The target was a TonB-dependent receptor plug domain-containing protein from a Gemmatimonadota bacterium, possibly just one domain of it, and the starting design was an antibody Fv, numbered here sequentially along each chain.

Target sequence: MTALVVTSACSHGSKPEGPPKADYSTLTAAELSQRQFYSAFEAVQTLRPNWLSQRGSGDPVQVYVDDNHVGGVEVLKSIRISSVGQMRHIDGIQAPARYGAGHEGGVILVSTRAVRH

Starting design: VH: EVQLQESGPSLVKPSQTLSLTCSVTGDSVSSGVWSWIRKFPGNKLEYMGYIDSSGSTYYHPSLKSRISITRDTSKNQYYLQLNSVTTEDTATYYCASIVRLVWGAGTTVTVSS VL: DIVLTQSPATLSVTPGDSVSLSCRASQSVSFLLHWYQQKSHESPRLLIKYATTLVSGIPSRFSGSGSGTDFTLSINSVETEDFGMYFCQQYSYLPWTFGGGTKLEIK

Predicted starting complex, target first:
Amino acid sequence: MTALVVTSACSHGSKPEGPPKADYSTLTAAELSQRQFYSAFEAVQTLRPNWLSQRGSGDPVQVYVDDNHVGGVEVLKSIRISSVGQMRHIDGIQAPARYGAGHEGGVILVSTRAVRH
Amino acid sequence: EVQLQESGPSLVKPSQTLSLTCSVTGDSVSSGVWSWIRKFPGNKLEYMGYIDSSGSTYYHPSLKSRISITRDTSKNQYYLQLNSVTTEDTATYYCASIVRLVWGAGTTVTVSS
Amino acid sequence: DIVLTQSPATLSVTPGDSVSLSCRASQSVSFLLHWYQQKSHESPRLLIKYATTLVSGIPSRFSGSGSGTDFTLSINSVETEDFGMYFCQQYSYLPWTFGGGTKLEIK
């Protein structure tokens, strides 16, 4: 029996115009592992720098770690990337529905990973 | 090393469309956040807008009705179009990388009859 | 829009002097403020990012301080190569805005 090699060429089923669009609202574990980041701030400023800014004159961007409000974007400097599973950006239109008033600048949601051993 | 270079006409007539190209080397326009900024006579700087890695754009509200920022990832270029220019659009135009915090050398565009 | 007010508009100094340039924001921009230098016929050069972080390759005579609404760029012992325009830029609120600049010139 001849050995067969199955190659996955189906990462691009139908060829879209230009590269596939990433989910810009999410920084995945895979994206975070592509470089040696120290802090969540370093990762955001490198991969999603416009998350740090808010539109208009409302409240500034807020940061949550899991379900806990931890402050403004400055706290990202103290969050070690090794504790981060993923990060999401929830814009100022959607964030008040989930987090209430005072979130019109949007939210950066840091989801922690479970520490193993 | 990331380098950005602006190109396009140096003279545009009022009511025409200003079109500029930013050619990028050392980084990919398909990732990061890429900007246009202009400096008026008298050294006033204005942030015009950006295009991000998803292809989504932000435009300065005063320009939103007449500005367009687009890209061509196969050429590693991104573009500025500014419709219906007036003499008040006379400026030096810069492209810039938000991620790398690097600017192009700038190109001076004069709008006059 | 956030207005950044830079003062003084012009600062005339002798090489060797130490100087401070002010940037004030119309509302808090947290630490999201950058300082640029621009010499004639050159592109802007980033000196200080995020209020206080010296950019790699910039001489240590440059430093930044402040947060919120009140920011300072300091140059200890000005050198002849430091003459030119200095701009602050806030990165907190879109549209991102620039100060009017301070011209540092030889006395």
């Amino acid at each position: 029996m001849t050995a067969l090699v199955v190659t996955s060429a189906c990462s691009h089923g139908s060829k879209p115009e230009g590269p596939p669009k990433a989910d810009y609202s999410t920084l995945t574990a895979a994206e975070l592992s592509q470089r040696q980041f120290y802090s969540a701030f370093e990762a955001v400023q490198t991969l999603r720098p416009n998350w740090l800014s808010q539109r208009g004159s409302g409240d500034p961007v807020q940061v949550y770690v899991d379900d806990n409000h931890v402050g403004g974007v400055e706290v990202l400097k103290s969050i070690r990337i090794s504790s981060v599973g993923q990060m999401r950006h929830i814009d100022g239109i959607q964030a008040p529905a989930r987090y209430g008033a005072g979130h019109e600048g949007g939210v950066i949601l840091v989801s922690t990973r479970a520490v193993r051993h | 090393e990331v380098q950005l270079q602006e190109s396009g006409p140096s003279l545009v007539k009022p009511s025409q469309t200003l079109s500029l190209t930013c050619s990028v080397t050392g980084d990919s326009v398909s990732s990061g956040v890429w900007s246009w900024i202009r400096k008026f006579p008298g050294n006033k700087l204005e942030y015009m807008g950006y295009i991000d890695s998803s292809g989504s754009t932000y435009y300065h509200p005063s320009l939103k009705s007449r500005i367009s920022i687009t890209r061509d990832t196969s050429k590693n270029q991104y573009y500025l179009q500014l419709n219906s220019v007036t003499t008040e659009d006379t400026a030096t135009y810069y492209c810039a990388s938000i991620v790398r915090l690097v600017w192009g050398a700038g190109t001076t565009v004069t709008v006059s009859s | 829009d956030i207005v950044l007010t830079q003062s003084p508009a012009t600062l005339s100094v002798t090489p060797g002097d130490s100087v401070s340039l002010s940037c004030r924001a119309s509302q808090s921009v947290s630490f999201l403020l950058h300082w640029y230098q621009q010499k004639s016929h050159e592109s802007p050069r980033l000196l200080i990012k995020y209020a206080t972080t010296l950019v790699s390759g910039i001489p240590s005579r440059f430093s930044g301080s402040g947060s919120g609404t009140d920011f300072t760029l300091s140059i200890n012992s000005v050198e002849t190569e430091d003459f030119g325009m200095y701009f602050c830029q806030q990165y907190s609120y879109l549209p991102w805005t620039f100060g009017g600049g301070t011209k540092l010139e030889i006395k």

In the starting model, VH V33, I98 and V99 gathered around target P49, with VH V99 also reaching target T46. In CDR-H2, VH Y50 and D52 hydrogen-bonded to target N50, while VH D52, S53 and S54 lay against target Y24. VL F31 and Y50 covered a helical surface around target F41, and CDR-L3 followed the target loop from S53 to S57, largely through backbone hydrogen bonds. Every structure and outcome described here came from a computer prediction, with no laboratory measurement behind it.

The first variant combined VH S53R, VL Y50L and VL L94P, and the calculation strongly disfavored it. The model could no longer place the antibody reliably. VL Y50 had rested against target F41 and hydrogen-bonded to target Q45, a bond leucine cannot make. Proline lacks the backbone NH that VL L94 could offer target Q54, and arginine added bulk beside target Y24. Any of these could have been responsible.

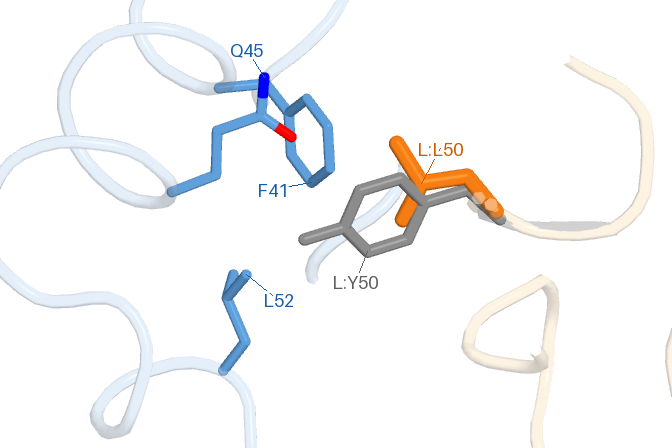
VL Y50L overlaid on the earlier pose near target F41, Q45 and L52, with the old side chain gray, the new one orange and target residues blue. Throughout, dashed lines are the polar contacts of just the one model drawn; the discussion ignores those that don't recur across predictions.

With VL Y50H, Y91L and L94D, the antibody was less likely to bind, by the model. It adopted another pose, in which the backbones of VL H50 and L91 hydrogen-bonded to target R88 and R98, respectively, and VL D94 found no lasting partner. The original bonds from these positions to target Q45, P49, S53 and Q54 were gone, so the new ones probably reflected relocation more than a good local fit.

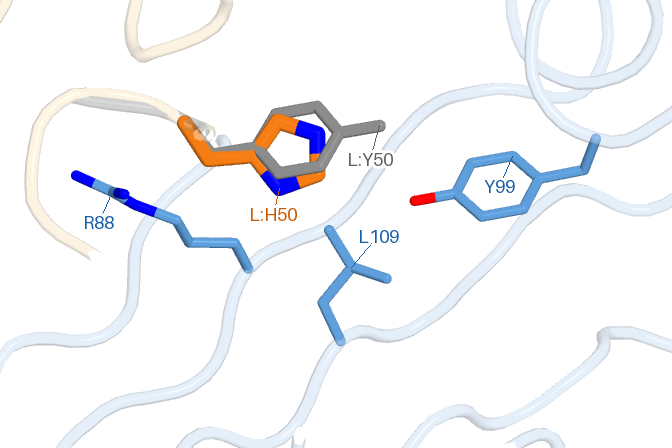
VL Y50H near target R88, Y99 and L109, with the old binder overlaid on the new pose.

The combination of VH D52F, VH I98L and VL Y93Q was disfavored too. The antibody again shifted: VH F52 lay against target V75, S78 and I79, VH L98 only grazed target V70, and VL Q93 had no consistent contact. Phenylalanine cannot reproduce the aspartate's hydrogen bond to target N50, although the replacements were not tested separately.

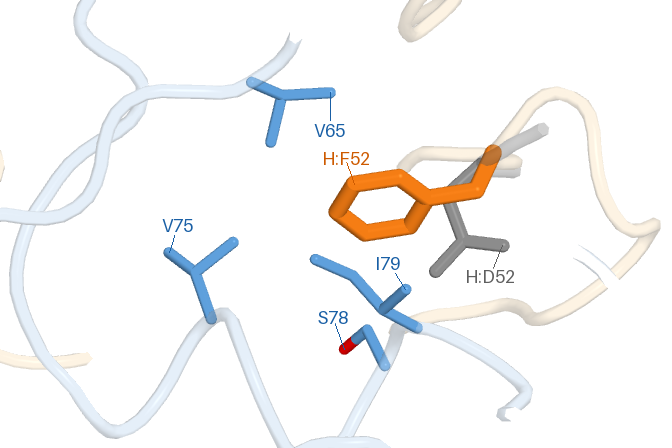
VH D52F near target V65, V75, S78 and I79, with the old binder overlaid on the new pose.

VH Y50W, VH D52W and VL Y50R together made binding much less likely, by the model, and no dependable pose emerged. All three original residues had hydrogen-bonded to the target. Two tryptophans may have crowded target N50, while arginine removed the aromatic ring beside target F41.

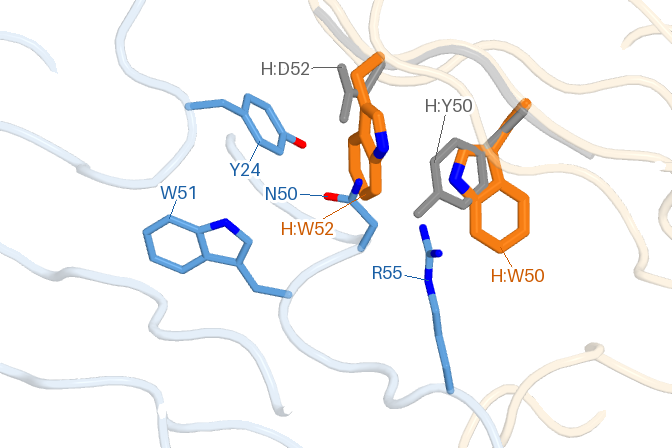
VH D52W and Y50W overlaid on the earlier pose near target Y24, N50, W51 and R55.

The calculation also heavily disfavored VH D52R with VH S54T and VL Y93Q, leaving the placement uncertain. Next to target Y24 and N50, a short acid had become a long base and a serine had gained a methyl group. The VL tyrosine ring that lay along target Q54 and S57 was also missing, so the cause could not be assigned.

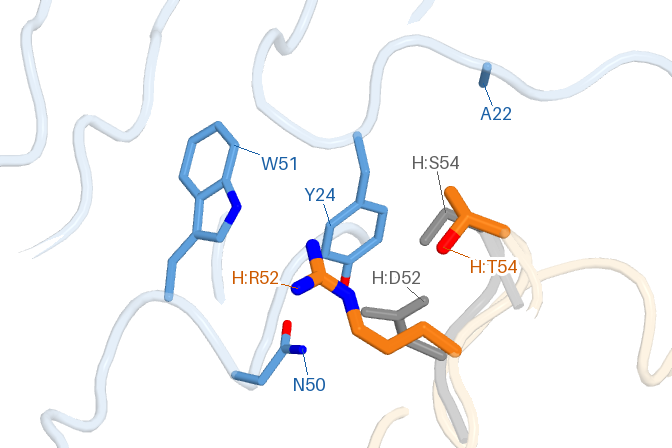
VH D52R and S54T overlaid on the earlier pose near target A22, Y24, N50 and W51.

VH V33A alone was much less likely to bind, by the model. The valine had touched target P49, and with alanine the prediction lost its well-defined pose. This suggested that the branched side chain supplied needed nonpolar contact with the proline ring.

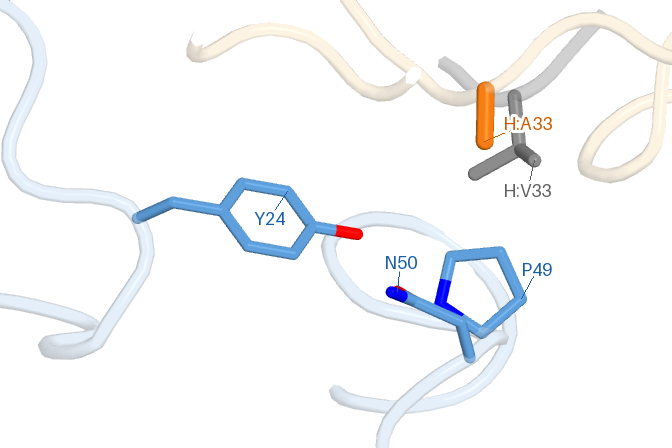
VH V33A with target Y24, P49 and N50.

Another single replacement, VL S92A, was strongly disfavored and gave no trustworthy arrangement. The serine had bonded to target Q54 backbone to backbone, which alanine could also do, so the contacts did not explain the result. Perhaps the hydroxyl helped shape CDR-L3.

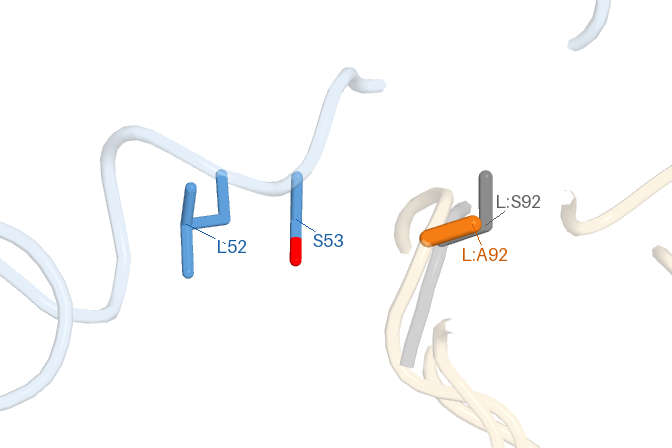
VL S92A overlaid on the earlier pose near target L52 and S53.

For VH S54L, the predicted chance of binding fell sharply. Serine had sat against target Y24, whereas the leucine variant could not be positioned with confidence. A branched, wholly nonpolar side chain may have been a poor match for this edge of the site.

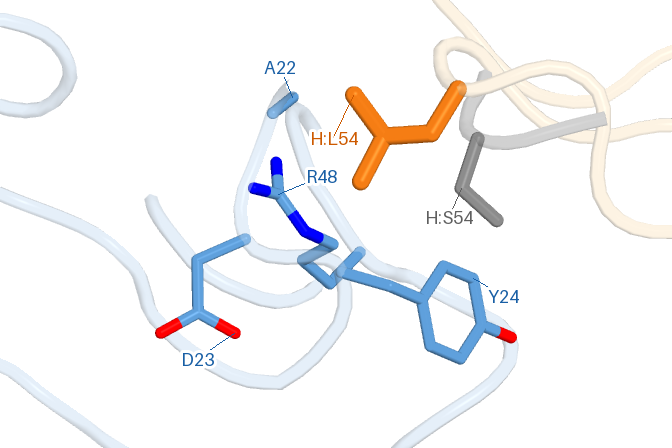
VH S54L with target A22, D23, Y24 and R48.

A variant carrying VH S53N, VL Y50Q and VL L94A was strongly disfavored, with no settled pose. It altered a contact with target Y24, removed the ring beside target F41 and shortened the side chain against target R55. Glutamine can still hydrogen-bond, but that capacity was not enough in this combination.

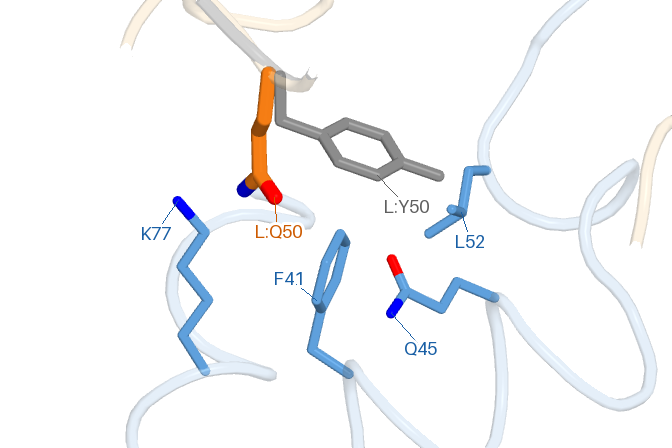
VL Y50Q overlaid on the earlier pose near target F41, Q45, L52 and K77.

VH R100E made the antibody far less likely to bind, by the model, and its placement became unreliable. The arginine had made no persistent contact with the target, so no lost interaction accounted for this. The charge reversal may have disturbed CDR-H3 itself.

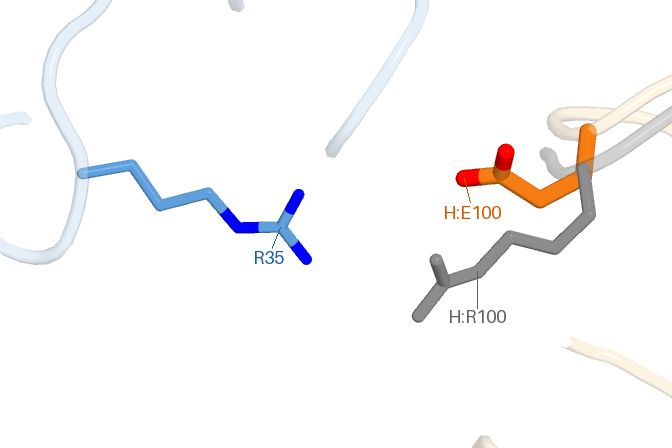
VH R100E overlaid on the earlier pose near target R35.

Replacing three CDR-H2 residues through VH Y50F, D52R and S53G was heavily disfavored. The model found no convincing pose. The hydroxyl and carboxylate that had bonded to target N50 were both gone, and glycine may have loosened the loop beside target Y24.

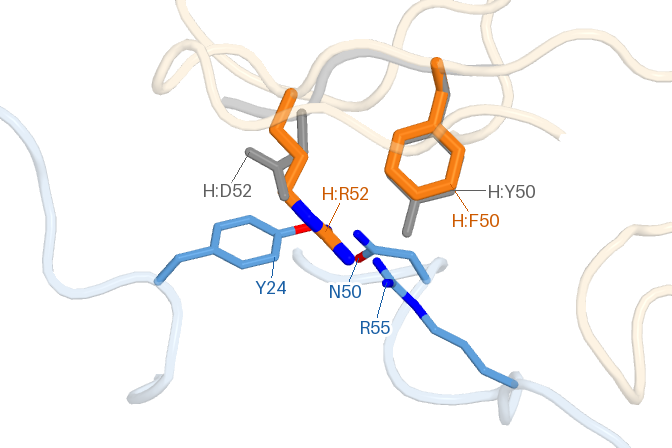
VH D52R and Y50F overlaid on the earlier pose near target Y24, N50 and R55.

VH D52F, VL Y91N and VL L94Q likewise yielded a variant much less likely to bind, by the model, with its position unresolved. The original residues had hydrogen-bonded to target N50, P49, S53 and Q54, so both chains were altered at their polar contacts at once. The starting design remained the best design so far.

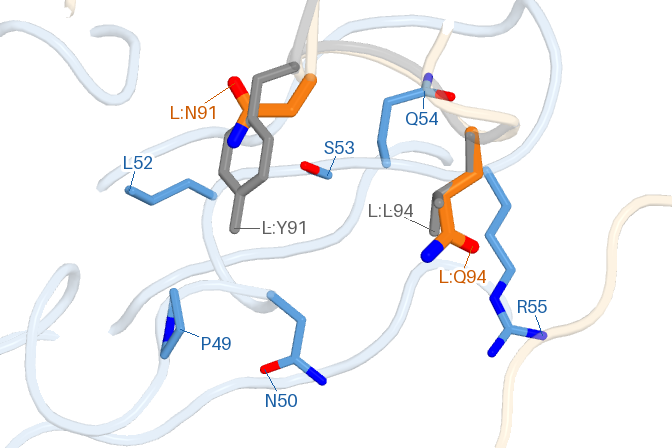
VL L94Q and Y91N overlaid on the earlier pose near target P49, N50 and L52 through R55.

VH V99A was favored by the calculation. Valine had touched target T46 and P49; alanine kept only the proline contact, while VH V33 gained contact with target N50. The smaller side chain may have let the VH loops settle more comfortably against the helix. This variant became the best design so far, and VH A99 was carried forward.

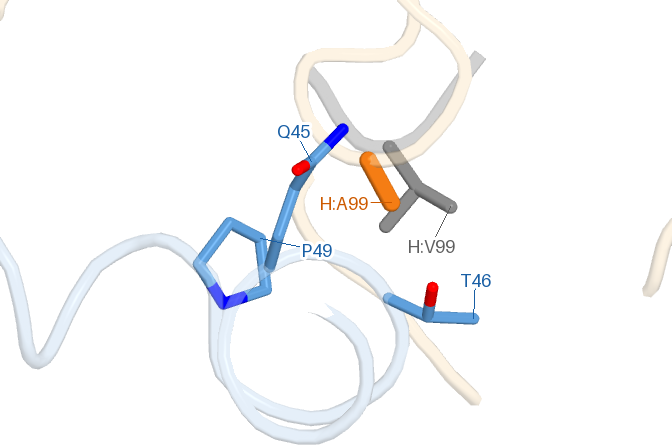
VH V99A with target Q45, T46 and P49.

Adding VL S30N to that design was strongly disfavored. Serine had no regular partner on the target, and asparagine gained a hydrogen bond to target E74. The contacts did not explain the decline, a reminder that an extra hydrogen bond need not improve an interface.

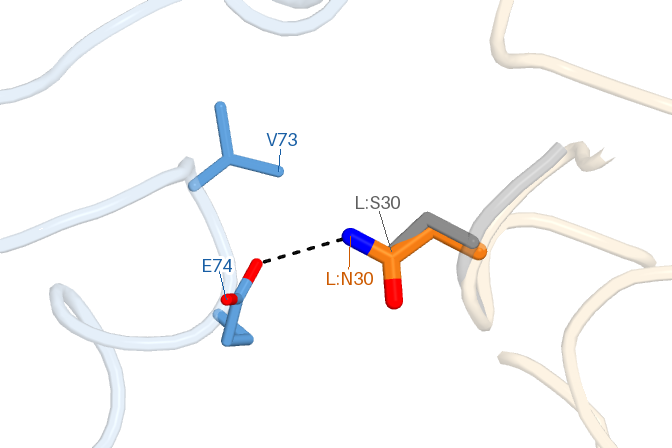
VL S30N with target V73 and E74.

VL Y93K left the antibody much less likely to bind, by the model, and without a clear pose. In the best design so far, this tyrosine lay along target Q54, G56 and S57 and hydrogen-bonded to the backbone of target G58. A flexible, charged lysine probably could not substitute for a flat ring against this glycine-rich loop.

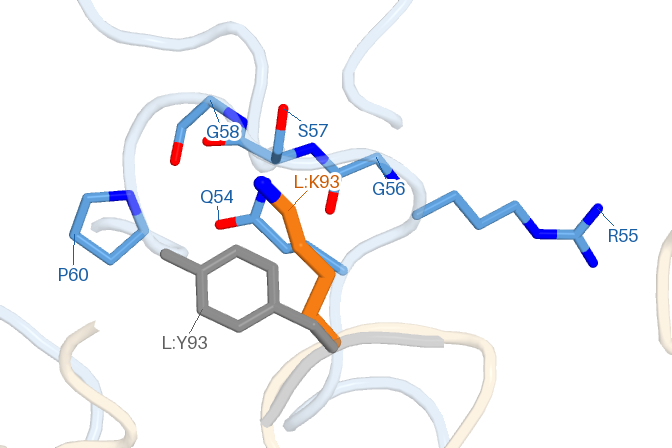
VL Y93K overlaid on the earlier pose near target Q54 through G58 and P60.

The calculation strongly disfavored VH Y50H, for which it gave no reliable placement. By this stage the tyrosine touched target N50 without hydrogen-bonding to it. Its size and shape therefore seemed to matter, and the smaller, more polar histidine may have filled the space poorly.

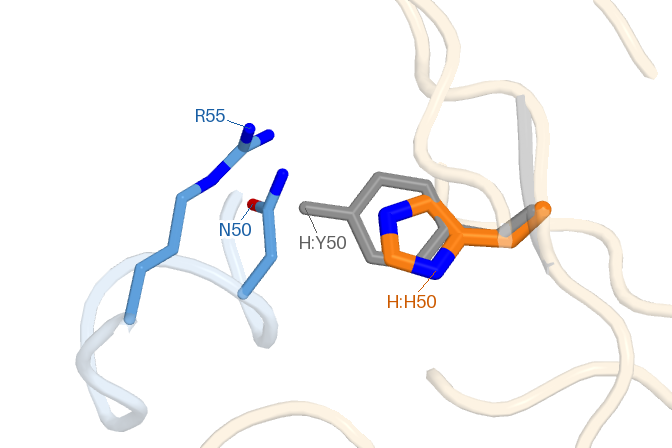
VH Y50H overlaid on the earlier pose near target N50 and R55.

With VH S54Q, VH I98V and VL L94H, the antibody was more likely to bind, by the model, and all three were kept. VH Q54 stayed against target Y24 and added a hydrogen bond to the backbone of target A22, which the leucine tried there could not have made with its side chain. VH V98 retained the contact with target P49, and its backbone bonded to target Q45. VL H94 preserved the backbone pairing with target Q54 and the contact with target R55, adding another bond to that glutamine's backbone and a contact with target S53.

Elsewhere, VL L32 met target L52 and VL Y91 touched and bonded to target Q45, while VH V33 lost its contact with target N50 and VH D52 its hydrogen bond to it. No single replacement could be credited with the net gain.

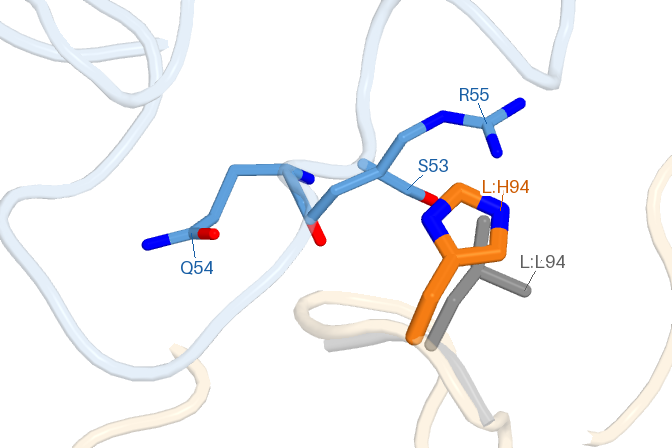
VL L94H with target S53, Q54 and R55.

That variant was the best overall, carrying VH S54Q, I98V and V99A and VL L94H. It had a confidently modelled interface and was predicted to be far more likely to bind than the starting design.

Final design: VH: EVQLQESGPSLVKPSQTLSLTCSVTGDSVSSGVWSWIRKFPGNKLEYMGYIDSQGSTYYHPSLKSRISITRDTSKNQYYLQLNSVTTEDTATYYCASVARLVWGAGTTVTVSS VL: DIVLTQSPATLSVTPGDSVSLSCRASQSVSFLLHWYQQKSHESPRLLIKYATTLVSGIPSRFSGSGSGTDFTLSINSVETEDFGMYFCQQYSYHPWTFGGGTKLEIK

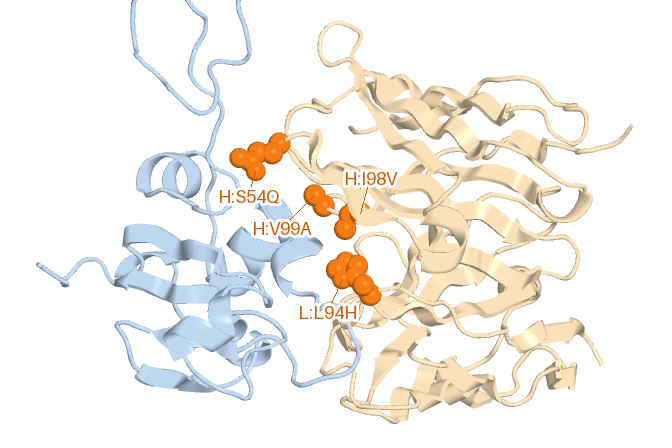
The final complex, with the target pale blue, the binder pale orange and side chains that differ from the start as orange spheres.

For this target, the predictions favored compact nonpolar side chains around target P49: valine at VH 33, alanine at VH 99 and, as part of a combination, valine at VH 98. They favored keeping tyrosine at VH 50 against target N50 and at VL 93 along the glycine-rich target loop, with VL S92 and H94 pairing with the backbone of target Q54. Beside target Y24, the best design had polar residues, VH D52, S53 and Q54. VL F31, Y50 and Y91 supplied aromatic cover around target F41 and Q45, though none was tested alone.

The replacements to avoid, by the calculation, were VH V33A, Y50H, S54L and R100E, and VL S30N, S92A and Y93K. Every combination that put a large residue at VH 52 or removed VL Y50 was also disfavored. Even VH R100, which ended up near the like-charged target R35, was preferred to glutamate, so apparent charge complementarity was a poor guide there.